Researcher: The binder, a nanobody, covers a helical face and the neighbouring strand and loops of a TusA family sulfurtransferase from Intestinimonas.

Target sequence: MAVEIDAMGRACPMPVVLAKQALDGGERDVTVVVDNQIAVENLTRLAESQGMTAVSAPREGGFAVRITGERRAAP

Starting nanobody: QVQLQESGGGLVQPGGSLRLSCAASGSSIKYMLMGWYRQAPGKQRELVAAISSGGSPYYADSVKGRFTISRDNAKNTVYLQMNSLKPEDTAVYYCTAISLRPSAEYWGQGTQVTVSS

Folding the sequences together gives this model.
Amino acid sequence: MAVEIDAMGRACPMPVVLAKQALDGGERDVTVVVDNQIAVENLTRLAESQGMTAVSAPREGGFAVRITGERRAAP
Amino acid sequence: QVQLQESGGGLVQPGGSLRLSCAASGSSIKYMLMGWYRQAPGKQRELVAAISSGGSPYYADSVKGRFTISRDNAKNTVYLQMNSLKPEDTAVYYCTAISLRPSAEYWGQGTQVTVSS
């Protein structure tokens, strides 16, 4: 299942906290909408720490960061 | 559908401690991201601490090592233990709850914390 999280206007670390809440709840296709590049970088680091893939793209006034894949580092 | 009621605020001397409580009613907080924000006069509202439904805590750098967030799902309550309080911690503290399915965000009315000689 896919979920979209609106994190526009949220300061660090809330975009990452919300993304991790979704991942901890079992979501494996999570898009977080953010308004600054620091949040994009932090979400990318979160995805990498979980062995997952982050892809970012522009979205109205900000960025959409899509985190997908299996949760865990590949051997 | 969720009502949040903060308590435990008050006046305390620098170096003192307070414990804030946030009682939730209307729905269980079991699957929600719970948090505390604060707002000092003339400042923007800022995140203080958050705790995931699984119990993982997150803290602002300014409070790490001094504040502890915890949750008691059986009592539908979230706590913020504030130790080593400083005048810069003076603010109105708000409890928050965030649901992702369905998407919703709830806020309490706030409780005043004043750290002053």

How do they fit together?

Modeller: All structures and outcomes here are computed, with designs scored at the predicted interface, and none is measured. Numbering runs sequentially along each chain, without an antibody scheme.

In the nanobody's CDR1, L33 lies against target V17, L18 and Q21, and the Y31 backbone hydrogen-bonds to Q21. In CDR2, S53 also bonds to Q21, and Y58 touches V17. In CDR3, I98 and L100 make nonpolar contacts, while R101 and E105 form salt bridges with target E27 and R10. Framework L47 covers target P13 and M14, and Y37 bonds to R10. This is our initial template. Mutations are always in the nanobody, and each mutant is compared with the template, the best design so far.

Researcher: What does L33→F/S56→N do?

Modeller: It is predicted to be very damaging. No reliable binding arrangement emerges. Template S56 only grazes target K20, whereas L33 sits directly on the helix, where a rigid ring may be too bulky.

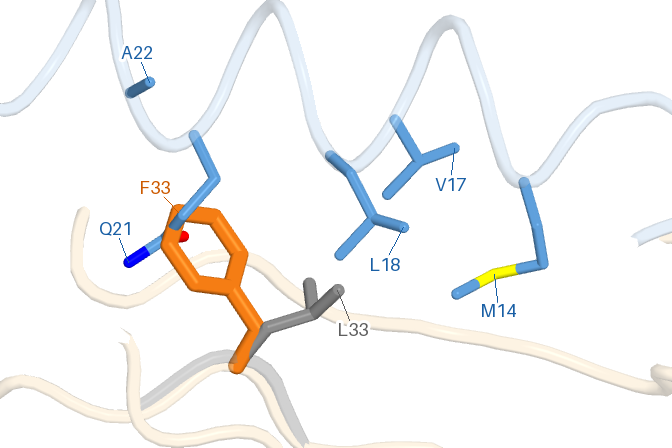
L33→F is overlaid on the template pose near target V17, L18 and Q21, with old side chains gray, new ones orange and target residues blue. These views use one predicted model apiece and draw its polar contacts as dashes; some don't hold up in repeat predictions, and the text doesn't count them.

Researcher: And Y31→H/S52→V?

Modeller: This mutant is far superior by the score and becomes the template. H31 keeps the backbone bond to target Q21. Serine 52 hardly reached Q21 and D24, but valine rests against K20 and Q21, probably on the nonpolar stems of those side chains. That could explain the gain, although the mutations are not tested separately.

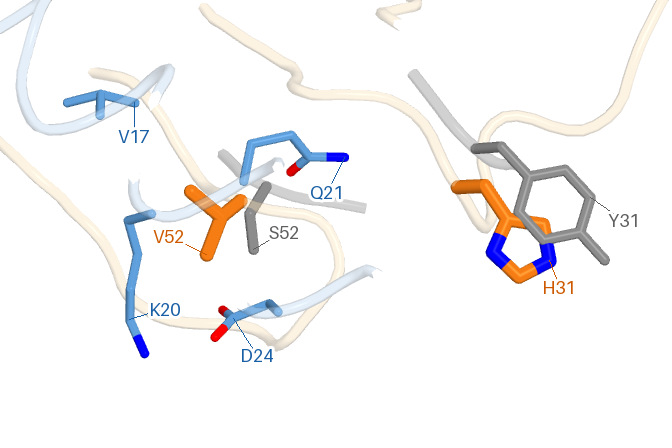
Y31→H and S52→V are shown with target K20, Q21 and D24.

Researcher: What about V52→S/E105→Q?

Modeller: It is much inferior by the score, and the complex cannot be modelled with confidence. Serine gives up the valine's packing surface, and neutral glutamine cannot form a salt bridge with target R10. Either loss could matter.

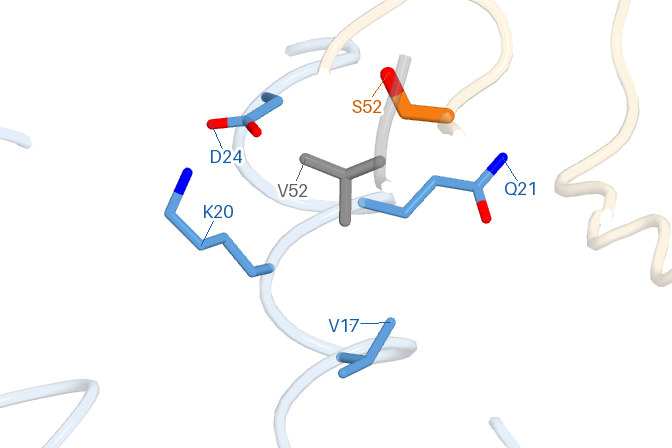
V52→S is shown with target V17, K20 and Q21.

Researcher: How does S53→D/L100→Q fare?

Modeller: Severe damage is predicted, with no dependable placement. Template S53 bonds to target Q21, and aspartate would bring a negative charge near D24. Glutamine would put a polar amide where L100 meets target I5, Q21 and A22.

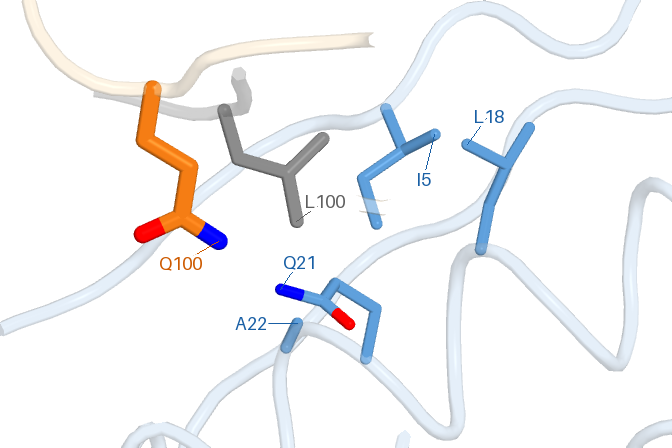
L100→Q is overlaid on the template pose near target I5, Q21 and A22.

Researcher: Suppose we take V52→W/S56→D?

Modeller: That is far inferior by the score, and its position on the target is uncertain. Aspartate 56 might complement the nearby target K20, but tryptophan probably overfills the space valine occupies against K20 and Q21.

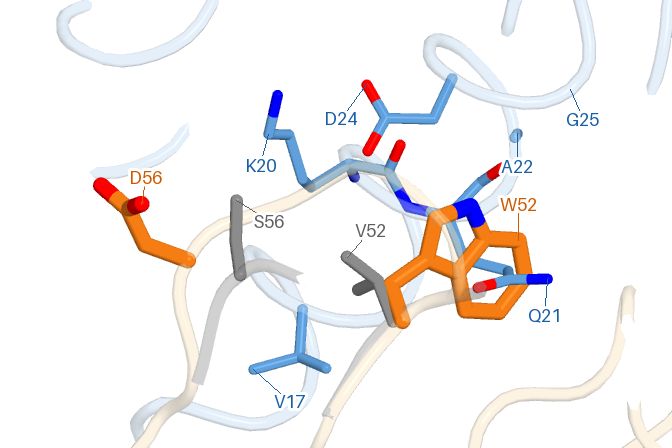
V52→W and S56→D are overlaid on the template pose near target K20, Q21 and D24.

Researcher: And V52→L/G54→D?

Modeller: The pair is predicted to be strongly damaging. Leucine keeps the contacts with target K20 and Q21 and adds V17. However, aspartate replaces a glycine that had no steady contact and lands near target D24, suggesting charge repulsion. Elsewhere, L47 loses target P13, and R101 loses a hydrogen bond to the target's A2 backbone.

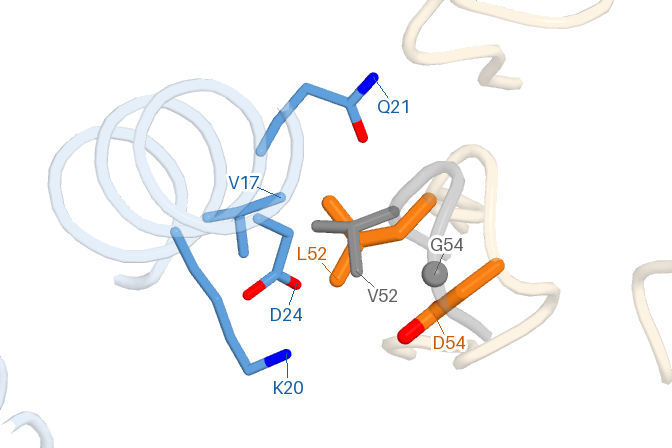
V52→L and G54→D are shown with target V17, K20, Q21 and D24.

Researcher: What happens with L33→F/Y58→R?

Modeller: By the score it is greatly inferior. The nanobody binds in a different orientation. Position 33 moves from target V17, L18 and Q21 to P13, V16 and V17, while position 58 trades packing on V17 for a hydrogen bond to Q21. Both phenylalanine mutants thus fail to reproduce the template's pose, hinting that the ring fits poorly.

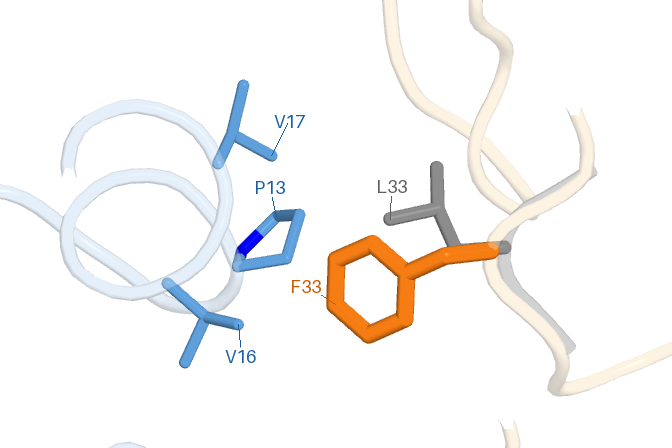
L33→F is shown with target P13, V16 and V17, the old binder overlaid on the new pose.

Researcher: Where does S53→L/R101→K stand?

Modeller: It is far inferior by the score, without a trustworthy pose. Leucine lacks the hydroxyl that S53 offers target Q21 and needs more room. Lysine stays positive, but may not match arginine's combined hold on target E27 and the A2 backbone.

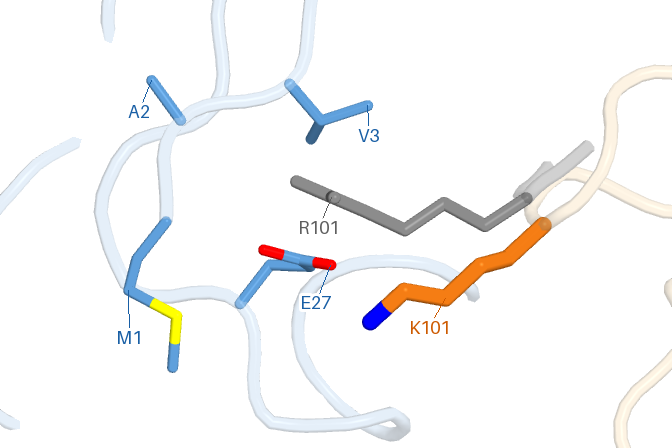
R101→K is overlaid on the template pose near target A2 and E27.

Researcher: What of L33→Y/R101→L?

Modeller: These are predicted to be highly damaging, and no clear complex forms in the model. Tyrosine puts another ring where leucine fits the helix. Leucine at 101 can supply neither the charge for target E27 nor a side-chain hydrogen bond to A2.

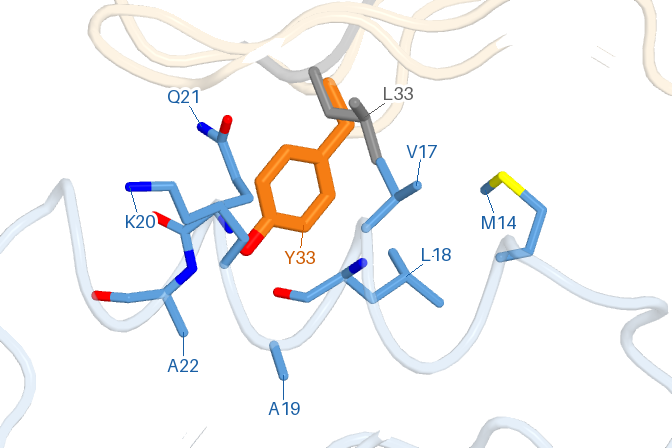
L33→Y is overlaid on the template pose near target V17, L18 and Q21.

Researcher: And S53→V/E105→D?

Modeller: This is predicted to be advantageous, and both mutations enter the template. Valine loses the serine's side-chain bond to target Q21, but keeps the backbone bond and packs against Q21 and D24. The shorter aspartate still pairs with target R10. Nearby, V52 gains target V17, Y58 gains K20, and the G54 backbone bonds to D24, suggesting that CDR2 settles more closely.

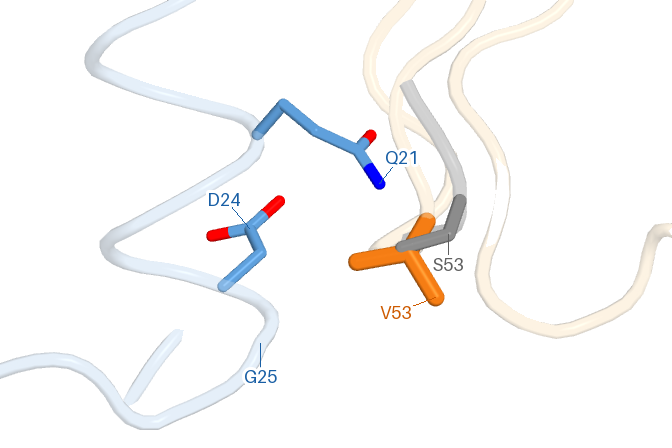
S53→V is shown with target Q21, D24 and G25.

Researcher: What does V53→Y/G55→R give?

Modeller: The mutant is much inferior by the score and has no convincing docked position. Arginine might attract target D24, which G55 only brushes, but both replacements add considerable bulk. They may crowd the helix or distort the loop.

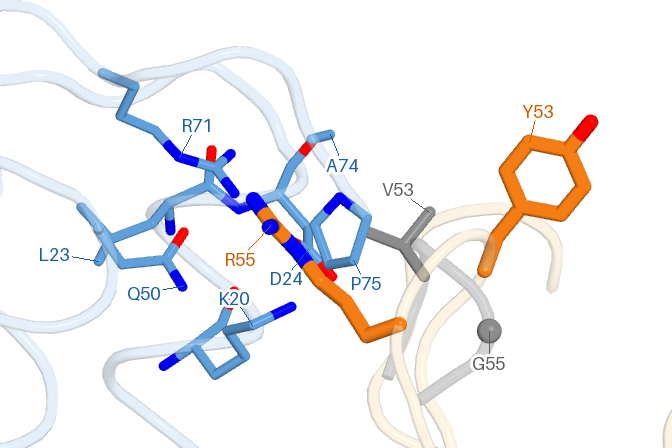
V53→Y and G55→R are overlaid on the template pose near target K20, L23 and D24.

Researcher: How about Y58→W/D105→N?

Modeller: The prediction is that it does major damage, leaving the binding mode unresolved. Tryptophan may not fit where tyrosine lies across target V17 and K20. Asparagine resembles aspartate in shape but lacks the charge that pairs with R10.

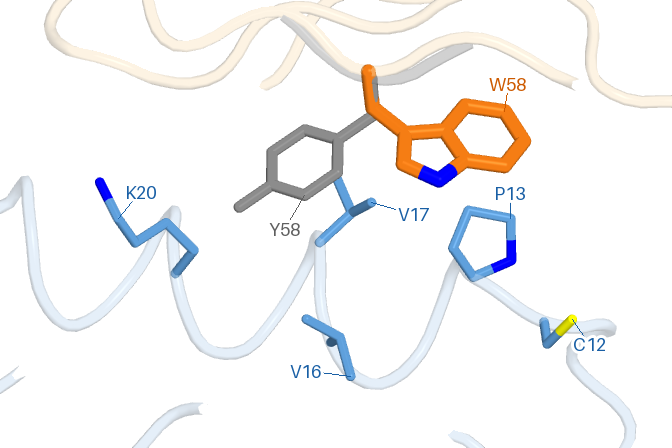
Y58→W is overlaid on the template pose near target V16, V17 and K20.

Researcher: And R101→F/D105→Q?

Modeller: It too is far inferior by the score, with no credible pose. The charges behind both CDR3 salt bridges, to target E27 and R10, disappear. Phenylalanine might cover target M1 as arginine does, but cannot replace its hydrogen bond to A2.

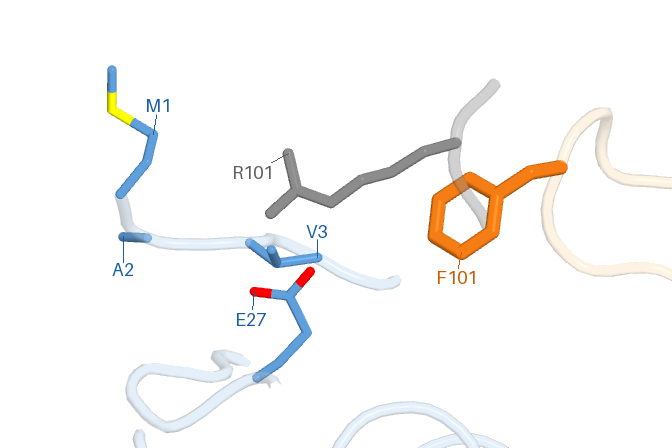
R101→F is shown with target M1, A2 and E27.

Researcher: What about L100→I/R101→K?

Modeller: Though conservative, it is predicted to be very damaging. Isoleucine keeps target Q21 and exchanges A22 for I5. Lysine retains the E27 salt bridge but loses M1 and the A2 backbone bond, and Y58 slips off target K20. Charge alone may be insufficient at 101, although the altered branching at 100 could also be responsible.

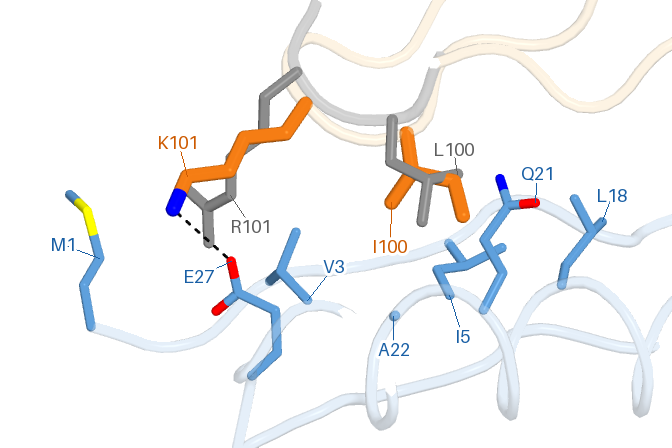
L100→I and R101→K are shown with target M1, I5, Q21, A22 and E27.

Researcher: How does G54→S/S56→Y compare?

Modeller: It is superior by the score, so it becomes the template. Serine 54 hydrogen-bonds to and packs against target D24, where glycine offered only a backbone bond. Position 56, which by now bonds to target K20, instead lays a ring against it, a pairing that suits lysine's long side chain. Y58 adds target V16 and L100 regains I5, while V52 loses V17. Either mutation may contribute.

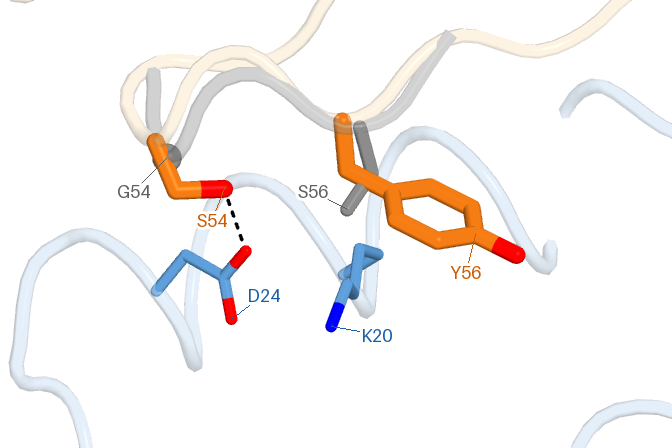
G54→S and S56→Y are shown with target K20 and D24.

Researcher: And V53→I/D105→L?

Modeller: That is predicted to be strongly damaging. Isoleucine keeps all of valine's contacts with target Q21 and D24, while leucine loses the salt bridge and scarcely reaches R10. The missing charge is therefore the likelier cause.

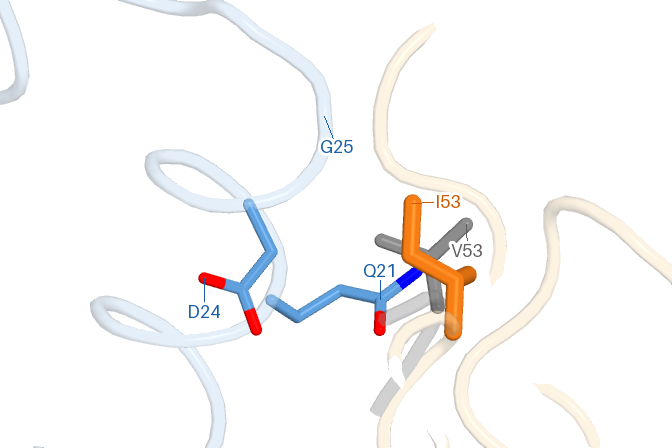
V53→I is shown with target Q21, D24 and G25.

Researcher: What does L33→E/S54→E do?

Modeller: It is greatly inferior by the score, and the nanobody cannot be placed reliably. One glutamate would press a charge against the nonpolar target V17 and L18. The other would replace a hydrogen-bond partner of D24 with a like charge.

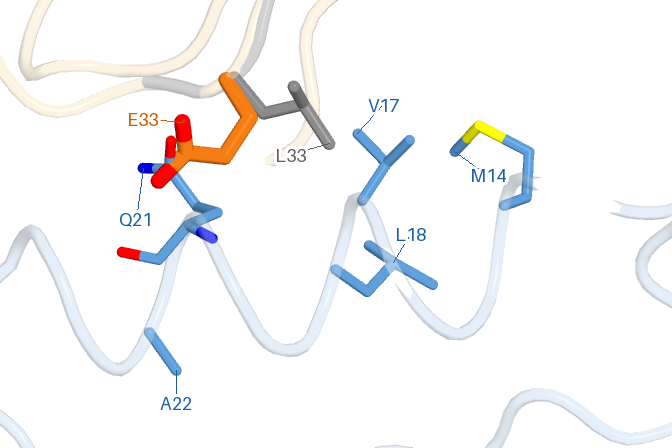
L33→E is overlaid on the template pose near target V17, L18 and Q21.

Researcher: Which design is best overall?

Modeller: It is the one carrying Y31→H/S52→V/S53→V/G54→S/S56→Y/E105→D. It is far superior to the start by the score, and its interface is predicted with confidence.

Its sequence: QVQLQESGGGLVQPGGSLRLSCAASGSSIKHMLMGWYRQAPGKQRELVAAIVVSGYPYYADSVKGRFTISRDNAKNTVYLQMNSLKPEDTAVYYCTAISLRPSADYWGQGTQVTVSS

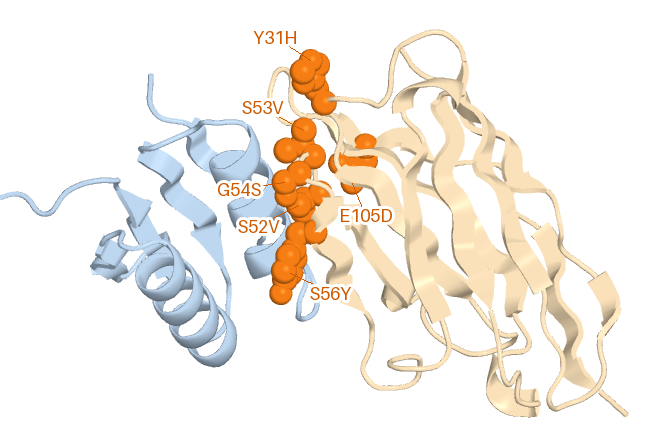
The whole final complex shows the target in pale blue, the binder in pale orange and side chains that differ from the start as orange spheres.

Researcher: So what does this target want from a binder?

Modeller: The predictions favor close, mostly nonpolar coverage of the helix, flanked by two salt bridges. Since the mutations come in pairs, individual preferences are inferences.

Nanobody L33, L47, I98 and L100 cover the nonpolar surface, including target M14, V17, L18 and A22. Backbone bonds from 31 and 53 hold target Q21. In CDR2, the favored combination is compact valines at 52 and 53, a small hydrogen-bond donor at 54 facing target D24, and tyrosines at 56 and 58 around K20. In CDR3, it is arginine at 101 for target E27 and the N-terminal backbone, and an acidic residue at 105 for R10.

The predictions argue against rings or charge at 33, large aromatics at 52 and 53, acidic side chains near target D24, replacing L100 or R101 even conservatively, and neutralizing position 105.